Designing an antibody against the C-terminal strand and tail of bacterial ThiS

The difficulty with this site is that it asks for two kinds of recognition at once. One part is a greasy patch of leucine, valine and phenylalanine side chains, edged by a few charged residues. The other is a flexible tail ending in glycines, which offers a binder almost nothing but backbone. A good antibody has to fill the first without crowding it, and find something to hold on the second.

The target is ThiS, the small bacterial sulfur-carrier protein of thiamine biosynthesis, which carries sulfur on its C-terminal glycine. The structures here are computer models, and each verdict on binding is computed from them; nothing was measured.

Target, ThiS: MDLFVNGVKETAEPCTIDQLVARKGLAPGALVVELNQQIIKQEQWSITPLKDGDRLELLSFVGGG
Starting antibody, heavy-chain (VH) and light-chain (VL) variable domains: VH: QVQLVQSGAEVKKPGSSVKVSCKASGGTIRNLAISWVRQAPGQGLEWMGWIIPIADRTNYAQKFQGRVIITADESSNTAYMELNSLKSEDTAVYYCAKYSVKRIDFTRRPDNYDPLIWGQGTMVTVSS VL: DIVLTQTPLSLPVSLGDQASISCRSSQSLLRSDGNNYLHWYLQKPGQSPKLLIYKASNRASGVPDRFSGSGSGTDFTLKISRVEAEDLGVYFCSQEAEDASLTFGAGTKLELK

Co-folded model of the target and the binder:
């Protein structure tokens, strides 16, 4: 499937938000995920499948990690 | 340029609660993350927790879990820290401090550091 | 939980002296991006902490070059090459975890002999 992550197109295997976050090596603790202009709370990441054409904005604290 | 202005000093009795405010100006609190840190007289700094208003998400230090409630009100551009069941050892200056929330750039290492911006502090005295 | 241990807790100096303050972490603060997430602050009486050094060795804006930070992993040092009167106060190291939680050292009071 094709995704747009922070405005950049990428090809990904089918996954949920939490799986995409893990594949990118991101620590979830200070991460904010917006899917198709909607903030998805962390407790919903594992039950939120991504589909072809989805748009994600991945945000973090500056200086945090 | 974001500035944080805190509410004034408070004197409280043991067993009561305090709610300290932290008003942002020069930016929208929704786009910030706000930490709360306290300092007892003559002591070091102790992190209490943070809130990310855009994600409606909080993180509390273990020591304060169950006693602290951190909230934000976007309409007044203000964050709050409420500490319940006050004891004399809760006498301290309470600070808010902000982080910025920014888009991750996967094409290069994050090399920006946006230092914490601190409020002026709020003295809370718990007197028996 | 990460523990930061500062030494010394009190550092008496004469103006013009070199000063050196140590911060040791119970866990490595070096992340995969090659940065150490250890910061140094100066706090003067009645004021909020002011950032001096971020990510172990980078001077914050407006900080004089007599301040320098060094170290990696678990051992970090703040040096002041020539202490001036405005440098007196309490120095804290801090670390910022990946979940943005904060830890602070107990502080080092830089004071006149």
């Amino acid at each position: 499937m094709d995704l747009f992550v922070n405005g950049v197109k990428e090809t990904a295997e089918p996954c949920t938000i939490d799986q995409l976050v893990a594949r990118k090596g991101l620590a979830p603790g200070a991460l904010v995920v917006e899917l198709n202009q909607q903030i998805i709370k962390q407790e919903q990441w594992s039950i939120t499948p991504l589909k072809d054409g989805d748009r994600l904005e991945l945000l973090s604290f500056v200086g945090g990690g | 340029q974001v500035q944080l202005v805190q509410s004034g000093a408070e004197v409280k009795k043991p067993g009561s609660s305090v709610k300290v405010s932290c008003k942002a100006s020069g930016g929208t609190i929704r786009n910030l993350a706000i930490s709360w840190v306290r300092q007892a007289p003559g002591q070091g700094l102790e992190w209490m927790g943070w809130i990310i208003p855009i994600a409606d998400r909080t993180n509390y230090a273990q020591k304060f879990q169950g006693r602290v409630i951190i909230t934000a009100d976007e309409s007044s551009n203000t964050a709050y820290m409420e500490l319940n069941s006050l004891k004399s050892e809760d006498t301290a200056v309470y600070y808010c401090a902000k982080y910025s929330v920014k888009r991750i750039d996967f094409t290069r290492r994050p090399d920006n550091y946006d230092p914490l911006i601190w409020g002026q502090g709020t003295m809370v005295t718990v007197s028996s | 939980d990460i523990v930061l241990t500062q030494t010394p807790l009190s550092l008496p100096v004469s103006l013009g002296d070199q000063a050196s303050i140590s911060c040791r972490s119970s866990q490595s603060l070096l992340r995969s991006d090659g940065n150490n997430y250890l910061h140094w602050y100066l706090q003067k009486p009645g004021q909020s902490p002011k950032l001096l050094i971020y990510k172990a060795s980078n001077r914050a804006s407006g900080v004089p070059d007599r301040f320098s930070g060094s170290g990696s992993g678990t051992d970090f040092t703040l040096k002041i090459s020539r202490v001036e009167a405005e440098d007196l106060g309490v120095y804290f190291c801090s670390q910022e975890a990946e979940d943005a939680s904060l830890t602070f050292g107990a502080g080092t009071k830089l004071e006149l002999k």

Residues are numbered sequentially along each chain, not by an antibody scheme. In the starting model, the third heavy-chain loop (CDR-H3) does most of the work. Its Ile104 lies among target Leu26, Leu58, Leu59 and Ser60 and pairs backbone to backbone with Leu58, while Arg103 forms a salt bridge with target Glu57. Heavy-chain Trp50 and Ile52 cover target Phe61, and the light chain meets the glycine tail. This antibody is the first reference, and each mutant below is compared with the reference of the moment.

The first mutant combines heavy-chain Tyr99Val with light-chain Arg31Gln. Tyr99, in CDR-H3, rests against target Phe61, while Arg31, in CDR-L1, only grazes Gly64. Predicted affinity is unchanged, and the reference stays. Val99 still covers Phe61 and Gln31 makes only slight contact with Val62, so a smaller nonpolar side chain probably serves well enough at 99.

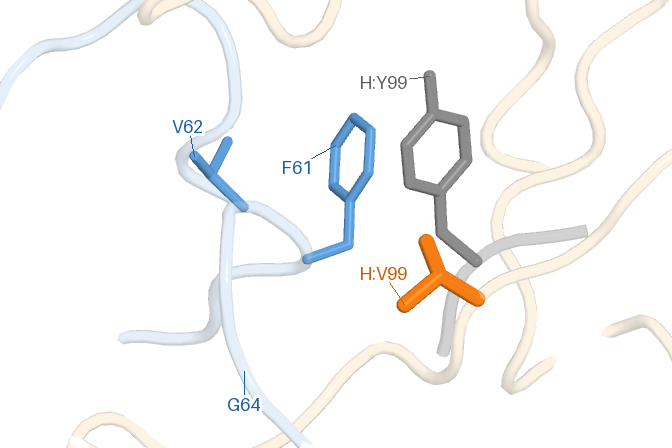
Heavy-chain Tyr99Val near target Phe61, Val62 and Gly64, with the old side chain in gray, the new one in orange and the target's residues in blue. Dashes in these pictures mark polar contacts in a single prediction; the text counts only contacts that most of the models share.

Next comes heavy-chain Asp114Thr, at the far end of CDR-H3, where the aspartate sits against target Val62. Predicted binding is again unchanged, so the substitution is not kept. Thr114 has only loose contact with Val62, Gly63 and Gly64. The aspartate's contact was probably worth little, as a charged group gains little from a valine.

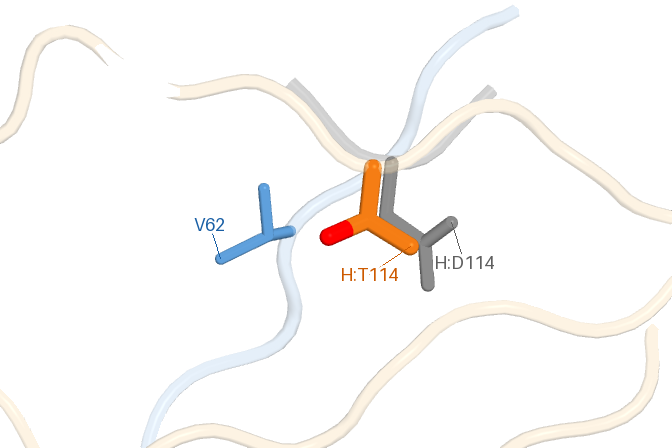
Heavy-chain Asp114Thr beside target Val62.

The following mutant carries two heavy-chain substitutions, Asp56Ala and Tyr113Phe. Asp56, in CDR-H2, forms a salt bridge with target Lys41; Tyr113, in CDR-H3, lies against Gly63. Together they are predicted to impair binding, and the reference stands. Phe113 keeps Gly63 and adds Gly64, but Ala56 has no steady contact and nearby Ile54 lets go of Ile39. The lost salt bridge is the likelier cause, though the pair was never separated.

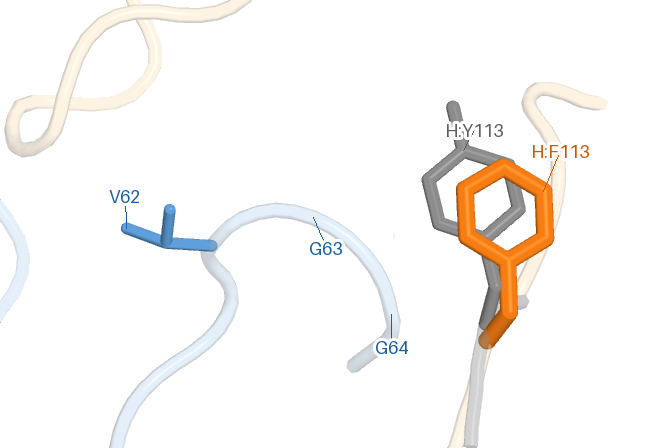
Heavy-chain Tyr113Phe near target Val62, Gly63 and Gly64.

Two neighbours in CDR-H3 then change together: heavy-chain Ser100Asp and Val101Leu. Ser100 pairs backbone to backbone with target Val62 and touches its side chain, and Val101 sits on Leu59 and Phe61. Predicted affinity rises, and this mutant becomes the new reference, carrying both substitutions. Asp100 gives up the steady contacts with Val62, while Leu101 now reaches Val32, Ser60 and Phe61. A larger nonpolar side chain plausibly suits this greasy patch, but the contacts do not show what Asp100 contributes.

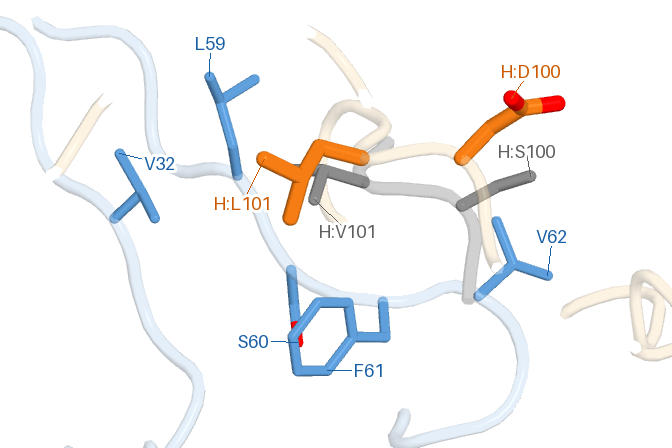
Heavy-chain Ser100Asp and Val101Leu near target Val32, Leu59, Ser60, Phe61 and Val62.

On that background, heavy-chain Ile54Leu is tested alone. Ile54, in CDR-H2, touches target Ile39. The model gives no change in predicted binding, so isoleucine remains. Leu54 makes the same contact, neighbouring Ala55 gains Val32, and Phe106 loses Leu58. The two side chains are equal in size and greasiness, which probably explains the tie.

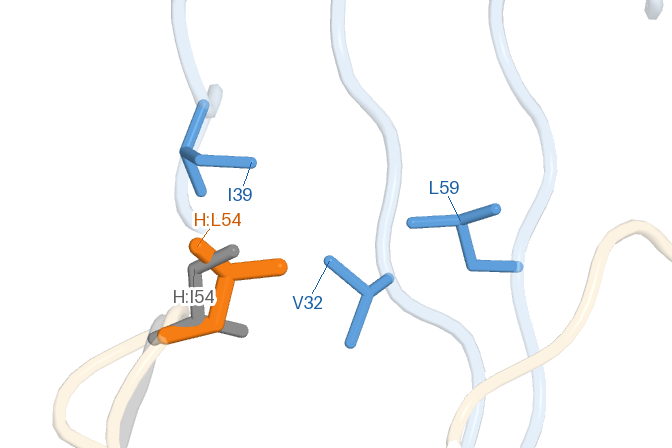
Heavy-chain Ile54Leu near target Val32, Ile39 and Leu59.

Heavy-chain Lys102Trp comes next. Lys102, in CDR-H3, pairs through its backbone with target Ser60 and lays its side chain along Val62. Predicted affinity falls, and the lysine stays in the reference. The backbone pairing survives, but Trp102 makes no steady side-chain contact in place of the one to Val62. The bulky ring probably finds no good seat here.

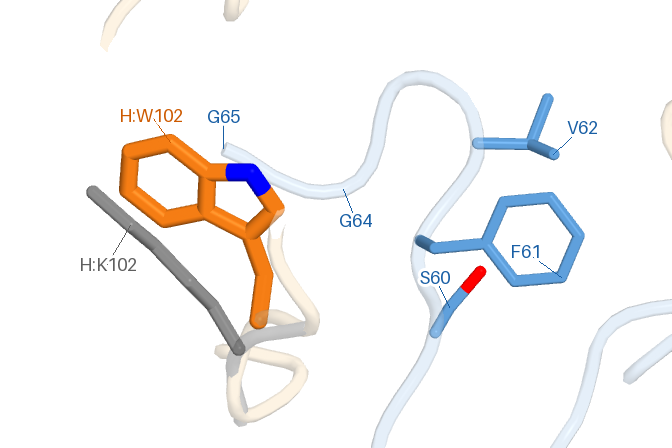
Heavy-chain Lys102Trp near target Ser60, Phe61, Val62, Gly64 and Gly65.

Heavy-chain Asp111Ser alters a CDR-H3 residue with no steady contact to the target. Predicted binding is unchanged, and the aspartate is retained. Ser111 is equally detached, although light-chain Glu96 now hydrogen-bonds to the backbone of Gly63. A position this far from the action probably has little leverage.

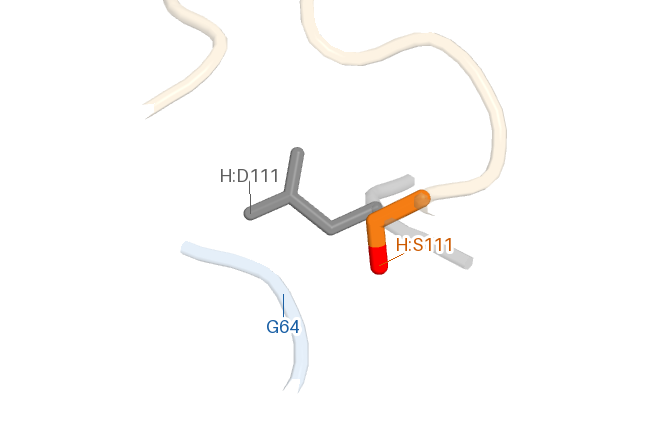
Heavy-chain Asp111Ser near target Gly64.

The next mutant pairs heavy-chain Leu101Phe with light-chain Arg31Lys. Leu101 covers target Val32, Ser60 and Phe61; Arg31 has only slight contact with Gly64. Predicted binding is reduced, and neither substitution is kept. Phe101 holds all three partners and adds Leu59, whereas Lys31 touches nothing steadily. The contact list does not explain the loss; the larger ring may be a strained fit, but the two changes are not separated.

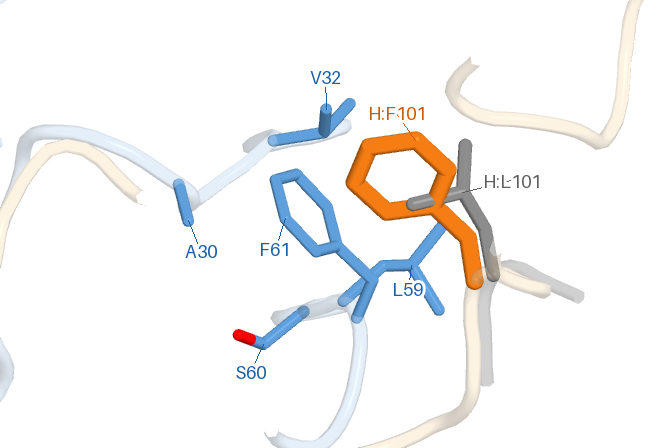
Heavy-chain Leu101Phe near target Ala30, Val32, Leu59, Ser60 and Phe61.

Light-chain Ala100Gly is a single substitution in CDR-L3, where the alanine's methyl group sits against target Phe61. It is predicted to improve binding, and Gly100 enters the reference. The glycine has only glancing contact with Ala30, Phe61 and Val62. Elsewhere, heavy-chain Trp50 gains Ala30, Ala55 gains Val32 and Arg57 gains Gln42, while Leu101 loses Phe61. Removing the methyl group may make room for the heavy chain to settle closer.

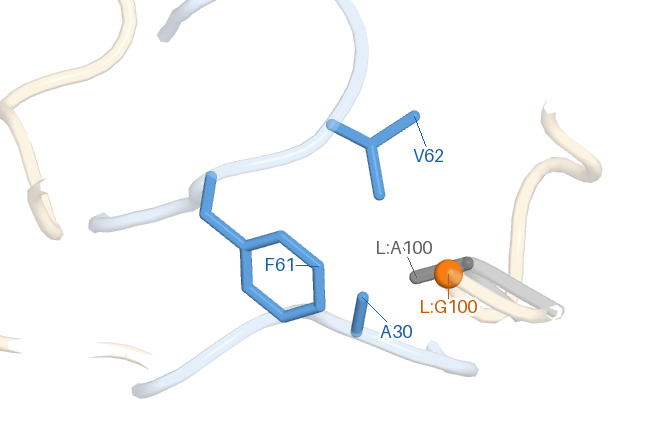
Light-chain Ala100Gly near target Ala30, Phe61 and Val62.

Two more heavy-chain substitutions follow, Pro53Val in CDR-H2 and Asp105Asn in CDR-H3. Pro53 makes no steady contact, and Asp105 just reaches target Gly65. Predicted affinity rises once more, so both join the reference. Yet Val53 still touches nothing, Asn105 meets Gly65 as lightly as before, and Arg57 loses its packing against Gln42. The contacts do not account for the gain. Removing a negative charge near the target's C-terminal end could help, but Val53 may matter as much.

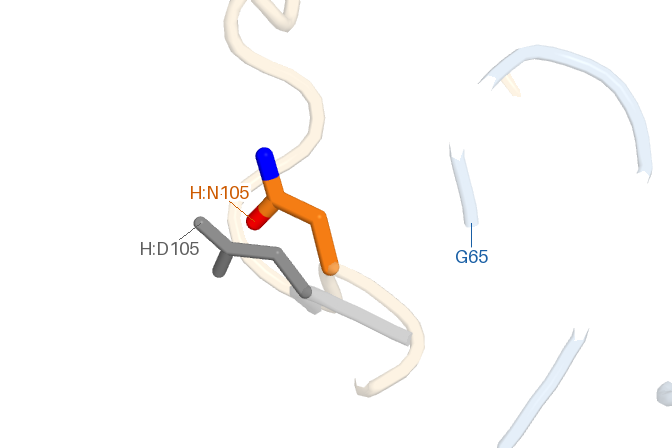
Heavy-chain Asp105Asn near target Gly65.

Heavy-chain Ile52Val and Ile104Phe are then tried together. Ile52, in CDR-H2, covers target Ala30, Val32 and Phe61. Ile104 lies among Leu26, Leu58, Leu59, Ser60 and Gly65, with backbone hydrogen bonds to Asn6 and Leu58. Predicted binding is reduced, and both isoleucines stay. Val52 keeps only Phe61; Phe104 keeps its backbone bonds but packs only against Leu26, while Leu101 regains Phe61. The shorter and the bulkier side chain both appear to fill their places less well, and their shares of the loss are unknown.

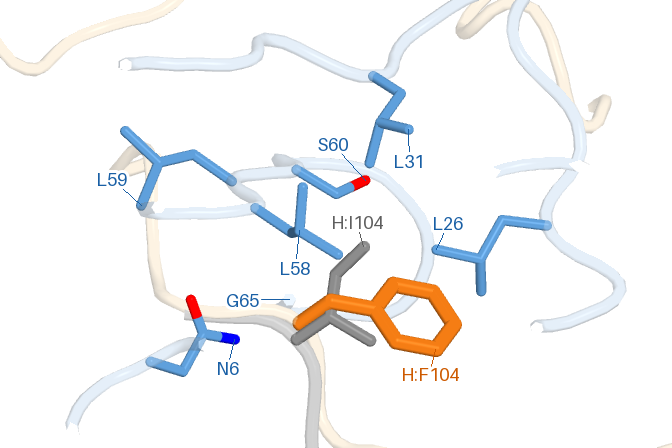
Heavy-chain Ile104Phe near target Asn6, Leu26, Leu31, Leu58, Leu59, Ser60 and Gly65.

Heavy-chain Arg108Pro and Asp111Ser both fall in the outer part of CDR-H3. Arg108 has no steady contact, and Asp111 now brushes target Gly64 and Gly65. Predicted affinity is unchanged, and the reference stays as it is. Neither Pro108 nor Ser111 holds the target, which fits the idea that this stretch contributes little directly.

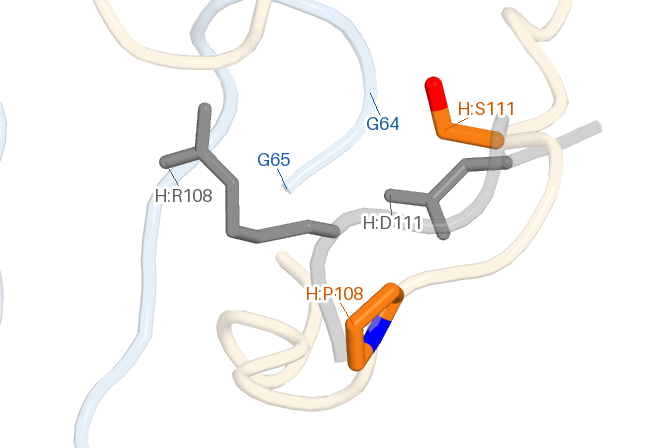
Heavy-chain Arg108Pro and Asp111Ser near target Gly64 and Gly65.

Heavy-chain Leu101Phe returns, this time with Ile104Thr. Leu101 currently packs against target Val32, Leu59 and Ser60, and Ile104 has the contacts described above. Predicted affinity falls sharply, and both substitutions are dropped. Phe101 adds Phe61, but Thr104 loses its backbone bond to Asn6 and its contacts with Ser60 and Gly65. Trp50, Tyr113 and light-chain Lys55 also lose partners. A small, partly polar side chain is probably a poor filler for a greasy pocket, though Phe101 may share the blame.

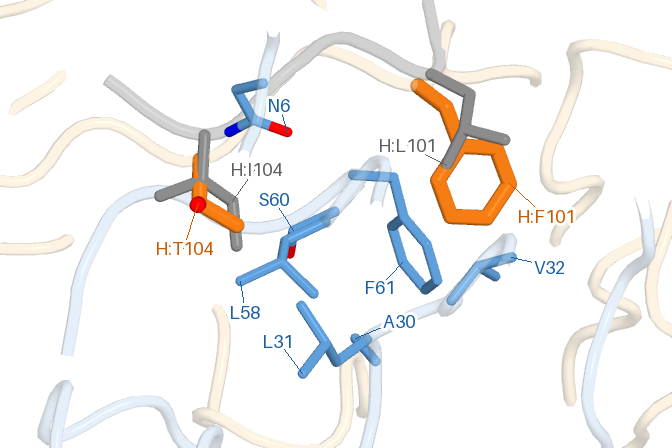
Heavy-chain Ile104Thr and Leu101Phe near target Asn6, Ala30, Leu31, Val32, Leu58, Ser60 and Phe61.

Heavy-chain Ile54Leu is also repeated on the newer reference, where Ile54 only skims target Ile39. Once again predicted binding is unchanged, and isoleucine remains. Leu54 sits more firmly on Ile39, but that brings no predicted benefit, perhaps because the two side chains are so alike.

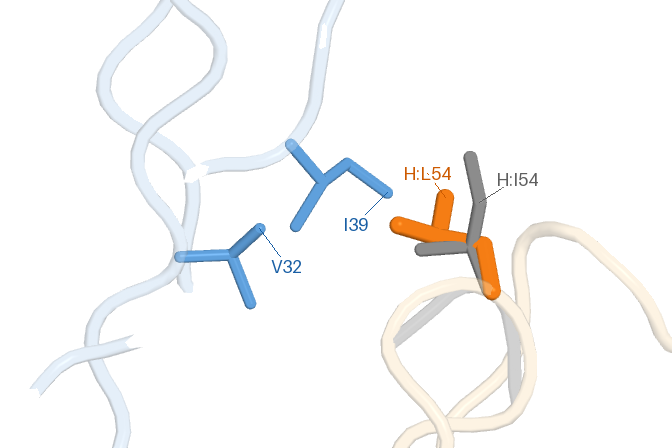
Heavy-chain Ile54Leu near target Val32 and Ile39 on the newer reference.

The next mutant joins heavy-chain Ile54Asp to light-chain Tyr37Glu. Ile54 still skims Ile39, and Tyr37, in CDR-L1, lies against target Gly63. The pair is predicted to impair binding severely, and the reference is kept. Asp54 packs against Ile39 but comes close to Glu34, a like charge; Glu37 still touches Gly63. Trp50 loses Ala30, and Ile104 loses Gly65. Repulsion from Glu34 is a plausible contributor, but the share due to Glu37 is unknown.

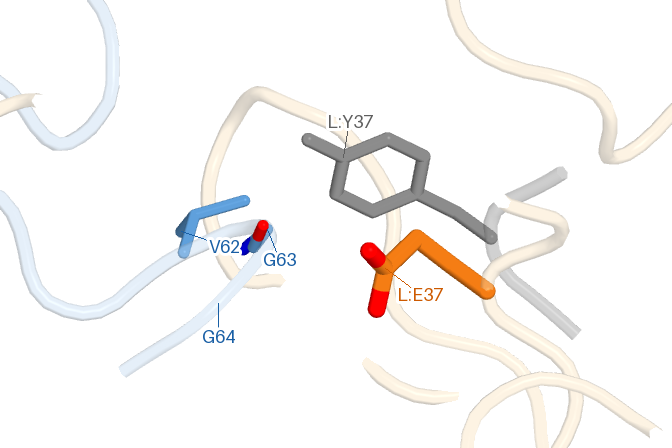
Light-chain Tyr37Glu near target Val62, Gly63 and Gly64.

The last mutant combines heavy-chain Arg103Ser with light-chain Tyr37Met. Arg103 forms a salt bridge with target Glu57, hydrogen-bonds to the backbone of Asn6 and packs against Asn6 and Leu59; Tyr37 again rests on Gly63. Predicted affinity falls, and neither substitution is adopted. Ser103 keeps only a hydrogen bond to Glu57, while Met37 stays on Gly63. Losing the arginine's charge and reach is the likelier reason, although the two were not tested apart.

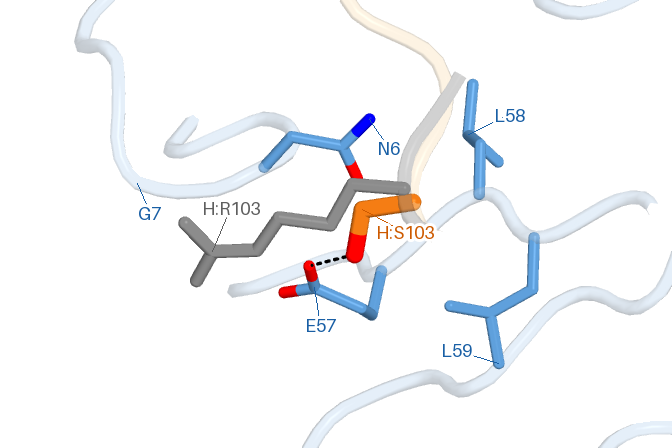
Heavy-chain Arg103Ser near target Asn6, Gly7, Glu57, Leu58 and Leu59.

The best design is therefore the reference with heavy-chain Pro53Val, Ser100Asp, Val101Leu and Asp105Asn, plus light-chain Ala100Gly. Its predicted binding is far better than that of the starting antibody.

Final antibody, heavy-chain and light-chain variable domains: VH: QVQLVQSGAEVKKPGSSVKVSCKASGGTIRNLAISWVRQAPGQGLEWMGWIIVIADRTNYAQKFQGRVIITADESSNTAYMELNSLKSEDTAVYYCAKYDLKRINFTRRPDNYDPLIWGQGTMVTVSS VL: DIVLTQTPLSLPVSLGDQASISCRSSQSLLRSDGNNYLHWYLQKPGQSPKLLIYKASNRASGVPDRFSGSGSGTDFTLKISRVEAEDLGVYFCSQEAEDGSLTFGAGTKLELK

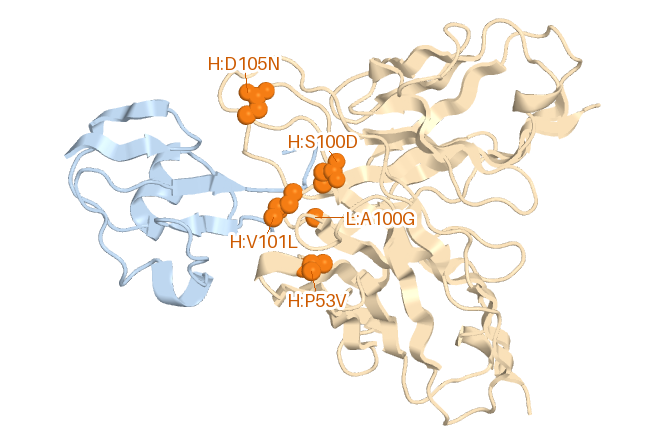
The whole final complex, with the target in pale blue, the antibody in pale orange and the side chains that differ from the start as orange spheres.

So what does this target want? The predictions favor a CDR-H3 that pairs with the edge strand and fills the greasy patch with side chains of the right size. At heavy-chain 104, keep isoleucine: the mutants with phenylalanine or threonine both do worse, though each carries a second change. At 101, leucine looks better than valine or phenylalanine, with the same caution. Ile52 is worth keeping for Ala30, Val32 and Phe61, while position 99 seems to need only something nonpolar.

Charge belongs at the edges. Arg103 suits Glu57, and lysine is preferred to tryptophan at 102. Asp56 may help through Lys41, although that salt bridge is not a steady contact in the final model. At 54, isoleucine and leucine are interchangeable, but an acid facing Glu34 is best avoided. Near the glycine tail, small is good: glycine at light-chain 100 is the clearest single gain. Tyr37 is a sensible residue to keep against Gly63, but its own value remains untested. Positions 108 and 111 look tolerant, and the gains that came with Asp100, Val53 and Asn105 are best treated as useful but unexplained.